User: What surface does this antibody Fv cover on its target, a Cro/CI family transcriptional regulator from Enterobacteriaceae?

Target: MNQITLKEYVKEHGQVRAGAALGVTQIAISKALRAGREIFVVISEEGTVSAFENKAFPSKRRSDETRA

Starting design: VH: QVQLQQSGPRLVRPSQTLSLTCAISGDSINSRDVLWSWIRQSPSRGLEWLGRTGDFGFDDNDYAVSVKSRITVNPDTSRNQFTLQLNSVTPEDTALYYCARLKDDESGNLFDYWGQGTLVTVSS VL: QSALTQPASVSGSPGQSITISCTGTSSDIGYHDSVSWYQQHPDKAPKVLLYDVSKRASGVSSRFSGSKSGNTASLTISGLQAEDQADYHCSSLTDDHETVFGGGTKLTVL

Modelled complex:
């Protein structure tokens, strides 16, 4: 399993390919990066791409700028 | 072929909520390469983007700063449609309202299909 | 006020070329290649002509071309025809992921 930040993944592949790999729009990728969301990309040995996000616990009850 | 069919009332009283519906045929509201948007047009402001859907489960909707406190865009998967709600309207909200499909290509600013438009008058 | 500045009107004769400008800030246009252009005939919805500055939408004539220099994007229509008489709108996606439009340009074909 290879794990890198979303920022590093996008630097290597670009936003369009990152969005396609993760099943979201490139706009969503751009917004996540601008908001500084803690997202990590996981690449399996078969080349399958997935991601997870570290979020504060408990999650914010009020609207915060850290949401996408 | 993709078609966007709008419906909703044409006259709304000040302080009430404007509600419009955009029904999608020839595409799915859940298509991964597209987002769904509302845009209005008036003589004084021209075309004005109001908001768009975000990727479900990953991303919030985006709304124009000018209306952010009053607007909601709701996808409805079961009916393959999405709605606009604009609260607390004033005569300044009188406009021709369009729904549009945003194709998420390299730019993220390609509105390739538009509804027919709904002229909404806000008046007492 | 519109976020993007376009001339209110332009005119040309059949067969001529015209250019419509669209100016914003670096945040609106200069840092991005997201400018799109829309044609709108009376009582009709806008129809996309160009996106990503210079790419033509499906079915759009090669008479329509686009470019960008700094904070100004341009739509050029060559070989003007009577049916080109319409309103033309530019649009861009900003740094804040808002879509903005120009005020529109009325093209008259004389």
């Amino acid at each position: 399993m290879n794990q890198i930040t979303l920022k590093e993944y996008v630097k290597e592949h670009g936003q369009v390919r990152a969005g396609a790999a993760l099943g979201v729009t490139q706009i969503a990728i751009s917004k996540a990066l601008r908001a500084g969301r803690e997202i990590f990309v996981v690449i399996s040995e078969e080349g399958t791409v997935s991601a997870f996000e570290n979020k504060a616990f408990p999650s914010k009850r009020r609207s915060d700028e850290t949401r996408a | 072929q993709v078609q966007l069919q709008q419906s909703g009332p044409r006259l709304v009283r000040p302080s009430q909520t404007l509600s419009l519906t955009c029904a999608i045929s020839g595409d799915s509201i859940n298509s991964r390469d597209v987002l769904w948007s509302w845009i209005r047009q008036s003589p004084s402001r021209g075309l004005e983007w109001l908001g768009r859907t975000g990727d479900f489960g990953f991303d919030d909707n985006d709304y124009a700063v000018s209306v952010k406190s009053r607007i909601t865009v709701n996808p409805d998967t079961s009916r393959n449609q999405f709605t606009l709600q604009l609260n607390s309207v004033t005569p300044e909200d009188t406009a021709l309202y369009y729904c549009a499909r945003l194709k998420d290509d390299e730019s993220g600013n390609l509105f390739d299909y538009w509804g027919q438009g709904t002229l909404v008058t806000v008046s007492s | 006020q519109s976020a993007l500045t376009q001339p209110a009107s332009v005119s040309g004769s059949p067969g001529q070329s015209i250019t419509i400008s669209c100016t914003g800030t670096s945040s609106d246009i200069g840092y991005h290649d997201s400018v799109s252009w829309y044609q709108q005939h009376p009582d009709k919805a806008p129809k996309v002509l160009l996106y990503d500055v210079s790419k033509r939408a499906s079915g759009v004539s090669s008479r329509f071309s686009g470019s960008k220099s700094g904070n100004t994007a341009s739509l050029t229509i060559s070989g003007l025809q009577a049916e080109d008489q319409a309103d033309y709108h530019c649009s861009s996606l900003t740094d804040d992921h808002e879509t903005v439009f120009g005020g529109g340009t009325k093209l008259t074909v004389l």

Advisor: It covers a mostly helical patch, including the loop from target Gly23 to Thr25 and the following helix, which carries the positively charged Lys31 and Arg34. Numbering runs sequentially along each chain, not by an antibody scheme. All structures and binding effects here are computed predictions, not measurements. Each variant is compared with the parent, the best design so far.

User: What does heavy D59Q do?

Advisor: Heavy Asp59 rests against target Ala28 and forms a salt bridge with Lys31. With glutamine, predicted binding is far weaker. The variant cannot be placed reliably, but a neutral amide presumably cannot replace the charge pairing.

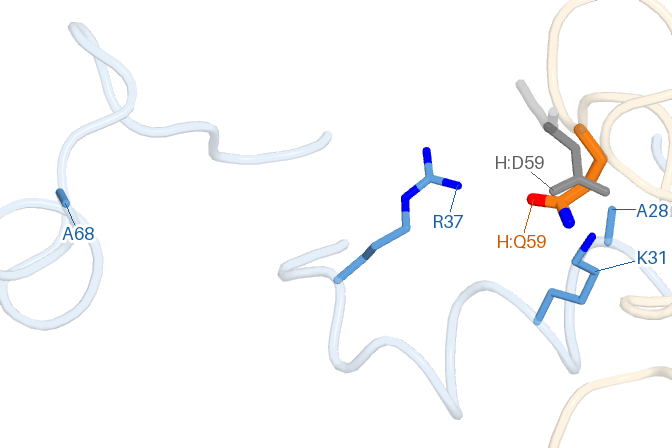
Heavy D59Q near target Ala28 and Lys31, with the old side chain gray, the new one orange and target residues blue. In every panel, a dashed line is a polar contact in that particular model; a bond that most other predictions lack is treated as absent in the text.

User: And heavy S107T + heavy G108S + light D95S?

Advisor: Heavy Ser107 grazes target Gln26, heavy Gly108 grazes target Gln26 and Ile27, and light Asp95 makes a backbone hydrogen bond to target Arg34. Computed binding goes down sharply. No dependable pose emerges. Replacing glycine may restrict the loop, but no edit can be singled out.

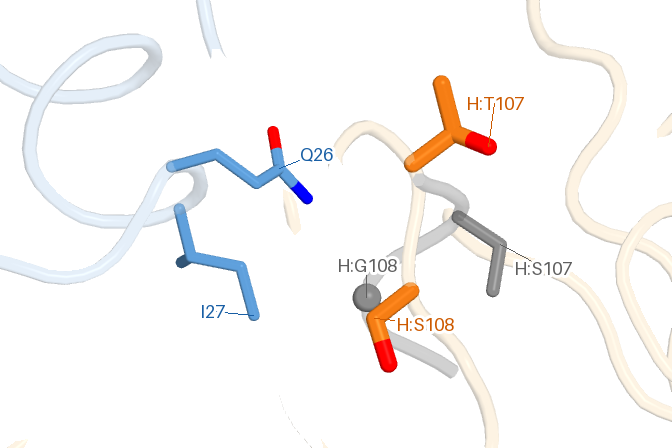
Heavy S107T + G108S overlaid on the parent's pose, by target Gln26 and Ile27.

User: What about heavy R32N?

Advisor: Heavy Arg32 lies against target Gly23. Predicted affinity decreases greatly, and the placement becomes uncertain. Asparagine may lack the reach or charge needed here.

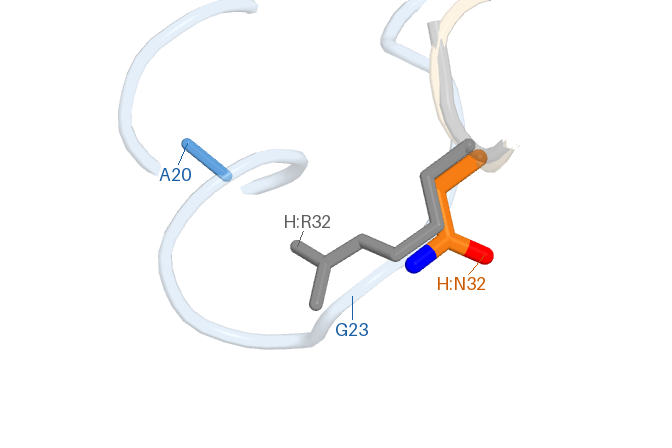
Heavy R32N overlaid on the parent's pose, by target Ala20 and Gly23.

User: How does light D95I fare?

Advisor: Light Asp95, in CDR-L3, bonds to target Arg34 through its backbone. Predicted binding is essentially unchanged, so the parent stays. Isoleucine keeps that bond and leans on the arginine, while light His97 gains contact with target Ile27. A backbone bond probably depends little on the side chain.

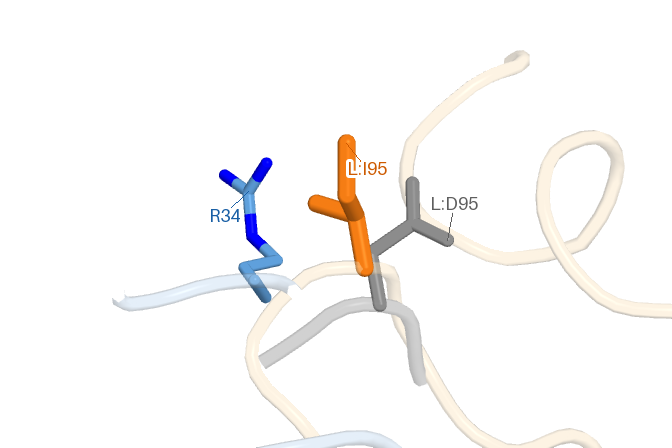
Light D95I beside target Arg34.

User: What happens with heavy F56K + heavy D59R + light D95R?

Advisor: Heavy Phe56 has no steady target contact, while heavy Asp59 pairs with target Lys31 and light Asp95 bonds to target Arg34. The variant is predicted to bind much more weakly, with no trustworthy pose. The added positive charges plausibly repel this basic helix, though their effects cannot be separated.

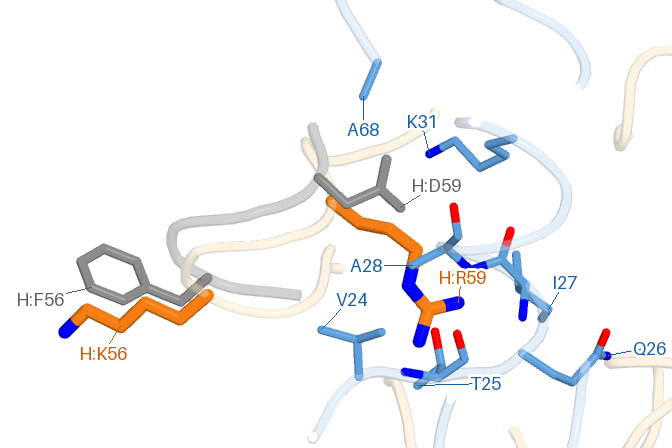
Heavy F56K + D59R overlaid on the parent's pose, near target Val24 through Ala28 and Lys31.

User: And heavy D59T + D60P + G108D?

Advisor: Heavy Asp59 and the backbone of heavy Asp60 both hold target Lys31, and heavy Gly108 brushes target Gln26 and Ile27. Computed binding goes down. The new contacts are unresolved. A disrupted hold on the lysine is one possible cause, but any of the edits could contribute.

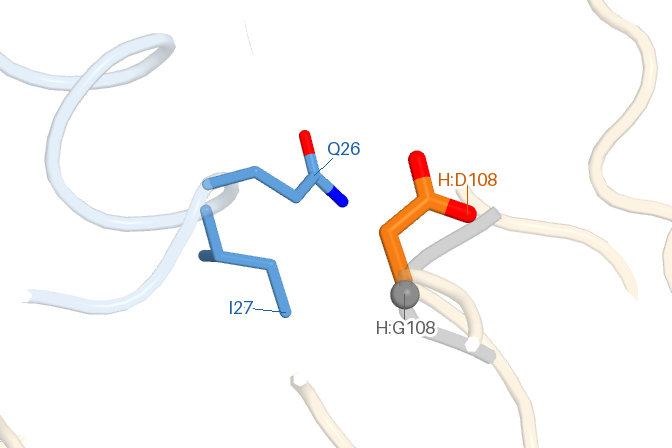
Heavy G108D overlaid on the parent's pose, by target Gln26 and Ile27.

User: What does heavy R32I give?

Advisor: It replaces the CDR-H1 arginine that meets target Gly23. Predicted binding is much weaker, and the complex has no reliable arrangement. A branched hydrophobic side chain apparently cannot stand in for a long, charged one.

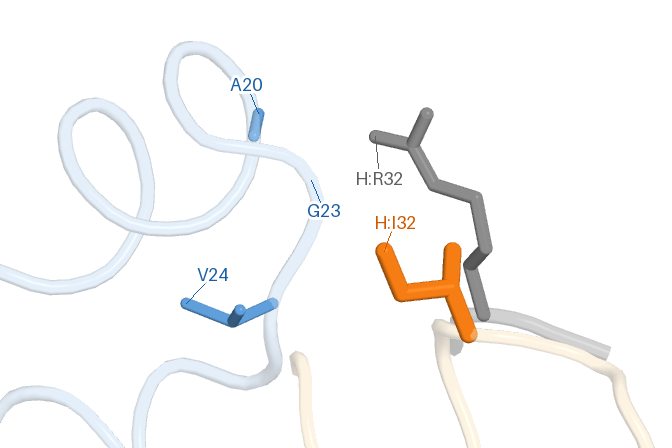
Heavy R32I overlaid on the parent's pose, by target Ala20, Gly23 and Val24.

User: How about heavy R32Q + heavy E106P + light H97D?

Advisor: Heavy Arg32 touches target Gly23, and heavy Glu106 touches target Val16. Light His97 hydrogen-bonds to target Ser30 and lies against Lys31 and Arg34. Predicted affinity decreases. Without a credible pose, losing the arginine or stiffening CDR-H3 with proline are only candidate explanations.

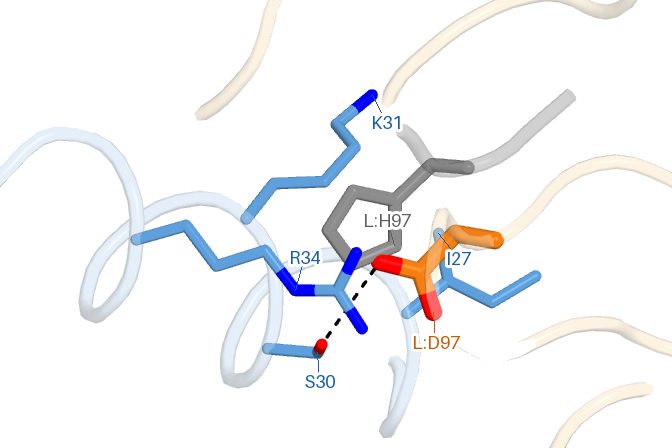
Light H97D among target Ile27, Ser30, Lys31 and Arg34.

User: And heavy D59W?

Advisor: This removes the CDR-H2 aspartate beside target Ala28 and Lys31. Computed binding goes far down, leaving the pose in doubt. Bulk may matter, but every replacement here loses the negative charge, the likelier common cause.

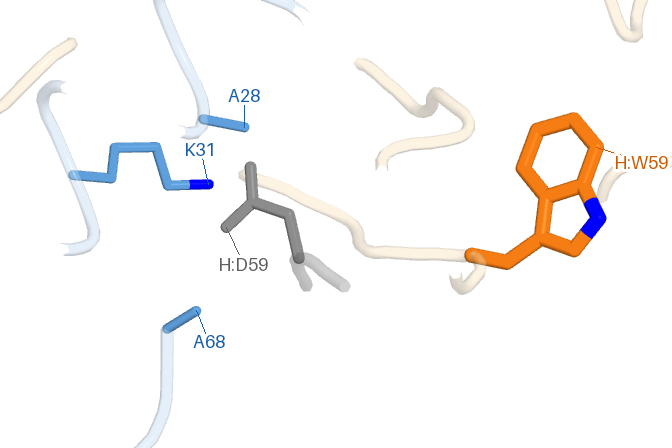
Heavy D59W overlaid on the parent's pose, by target Ala28 and Lys31.

User: What comes of heavy L35Y?

Advisor: Heavy Leu35, in CDR-H1, sits against target Thr25. With tyrosine, the design is predicted to bind far more weakly. Its contacts cannot be assigned, but the ring may be too large for the space.

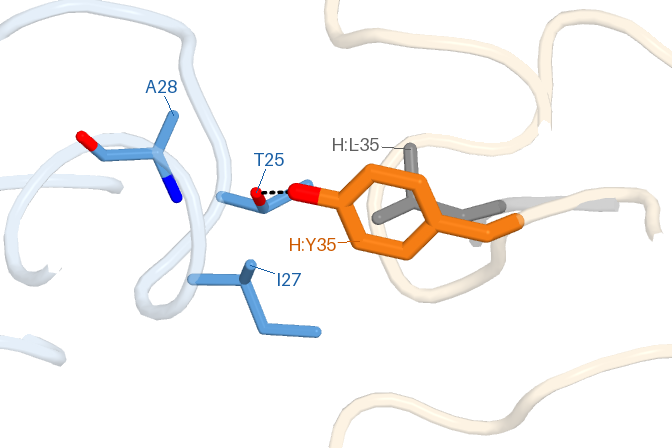
Heavy L35Y near target Thr25, Ile27 and Ala28.

User: And heavy L35Q?

Advisor: The same leucine against target Thr25 becomes a polar residue of similar size. Predicted affinity decreases steeply, again with no settled pose. Together with tyrosine, this suggests that both leucine's shape and its nonpolar character matter.

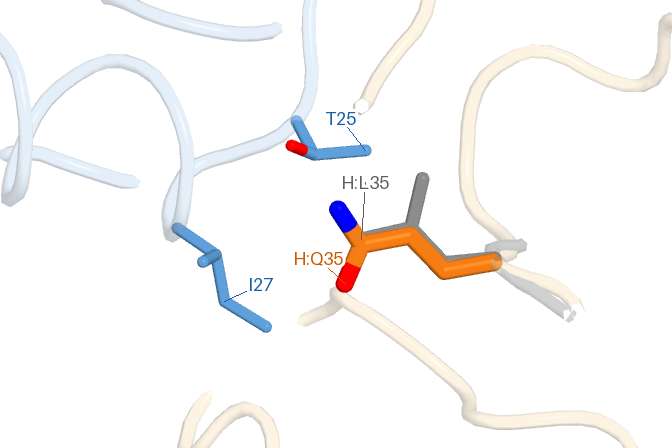
Heavy L35Q overlaid on the parent's pose, by target Thr25 and Ile27.

User: What does light H97D do alone?

Advisor: Light His97 contacts target Ser30, Lys31 and Arg34. Predicted binding is stronger, and this variant becomes the parent. Aspartate keeps the hydrogen bond to target Ser30, touches Ile27 and Lys31, and forms a salt bridge with Arg34, while light Asp96 loses its own bridge to that arginine. Heavy Leu35 and Arg52 now reach target Ile27, and contact with target Ala28 passes from heavy Asp59 to Asp55. A charge suited to the basic helix probably helps, and the accompanying edits apparently outweigh it in the earlier combination.

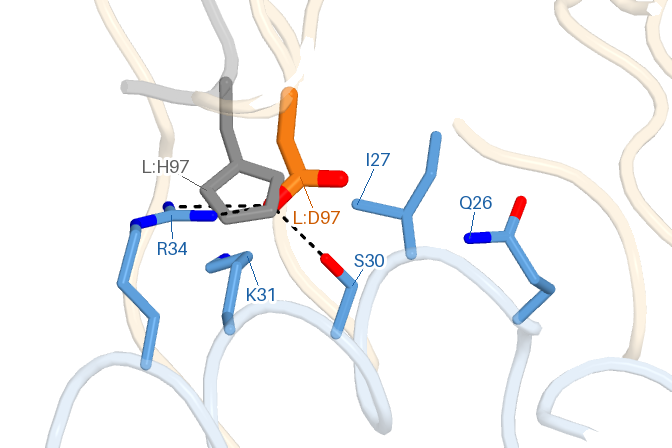
Light H97D near target Ile27, Ser30, Lys31 and Arg34.

User: What about heavy R32I on this parent?

Advisor: Here heavy Arg32 only skims target Gly23. Computed binding goes down sharply, and no firm pose results. So faint a contact does not explain the loss. The arginine might instead support the antibody's own loops.

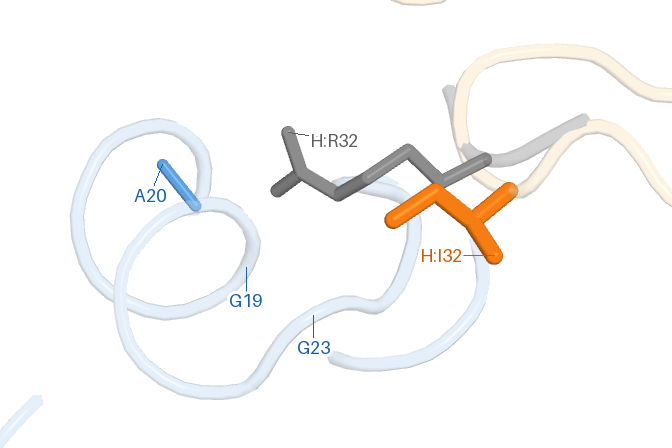
Heavy R32I overlaid on the parent's pose, by target Gly19, Ala20 and Gly23.

User: How does heavy N109I fare?

Advisor: Heavy Asn109, in CDR-H3, lightly touches target Ile27. Predicted affinity increases, and the edit is carried forward. Isoleucine just brushes target Gln26, and heavy Phe58 loses contact with target Ile39, so the contacts offer no clear reason for the gain.

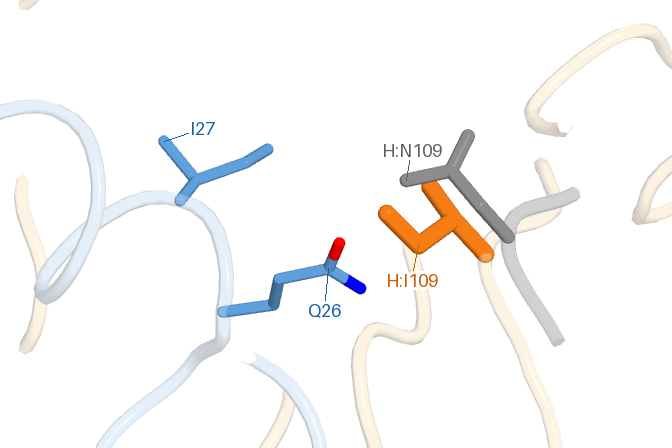
Heavy N109I beside target Gln26 and Ile27.

User: And heavy D33Y + heavy L110R + light D97H?

Advisor: Heavy Asp33 grazes target Thr25, and heavy Leu110 has no stable target contact. Light Asp97 touches target Ile27 and Lys31, bonds to Ser30 and pairs with Arg34. The variant is predicted to bind more tightly and becomes the parent.

Heavy Tyr33 covers target Gly23 and Val24, heavy Arg110 makes no steady contact, and light His97 resumes its original interactions. Heavy Arg32 settles back against target Gly23 and heavy Phe58 against target Ile39, while light Asp96 loses a backbone hydrogen bond to target Arg34. An aromatic ring over the target loop is a plausible reason for the gain, but no variant isolates it.

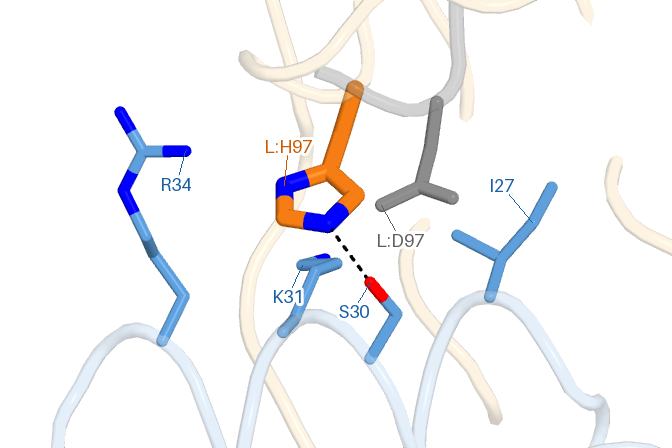
Light D97H near target Ile27, Ser30, Lys31 and Arg34.

User: Which design is best overall?

Advisor: The current parent: VH: QVQLQQSGPRLVRPSQTLSLTCAISGDSINSRYVLWSWIRQSPSRGLEWLGRTGDFGFDDNDYAVSVKSRITVNPDTSRNQFTLQLNSVTPEDTALYYCARLKDDESGIRFDYWGQGTLVTVSS VL: QSALTQPASVSGSPGQSITISCTGTSSDIGYHDSVSWYQQHPDKAPKVLLYDVSKRASGVSSRFSGSKSGNTASLTISGLQAEDQADYHCSSLTDDHETVFGGGTKLTVL

It differs from the start by heavy D33Y + N109I + L110R, with light His97 restored. Its predicted binding is far stronger than the start's, and its interface is modelled with moderate confidence. In this complex, heavy Ile109 rests against target Gln26 and Ile27.

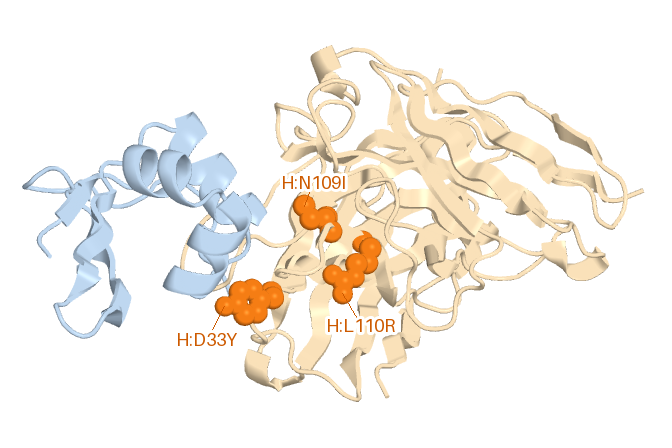
The whole final complex, with the target pale blue, the binder pale orange and side chains that differ from the start as orange spheres.

User: What does this target want from a binder?

Advisor: The predictions favor acidic side chains facing its basic helix: heavy Asp59 and Asp62 at target Lys31, and light Asp96 at target Arg34. Light position 97 can bond to target Ser30 with histidine or aspartate, and aspartate is favored in the direct comparison.

Around target Gly23 to Ile27, they favor heavy Arg32, a nonpolar Leu35 and Ile109, and possibly an aromatic Tyr33. Heavy Asp55 and Asp104 supply hydrogen bonds there, and heavy Phe58 covers hydrophobic target residues including Val24 and Ile39, though no variant tests these three.

They argue against removing the negative charge at heavy position 59, swapping heavy Arg32 for a shorter neutral residue, or putting a bulky or polar side chain at heavy position 35.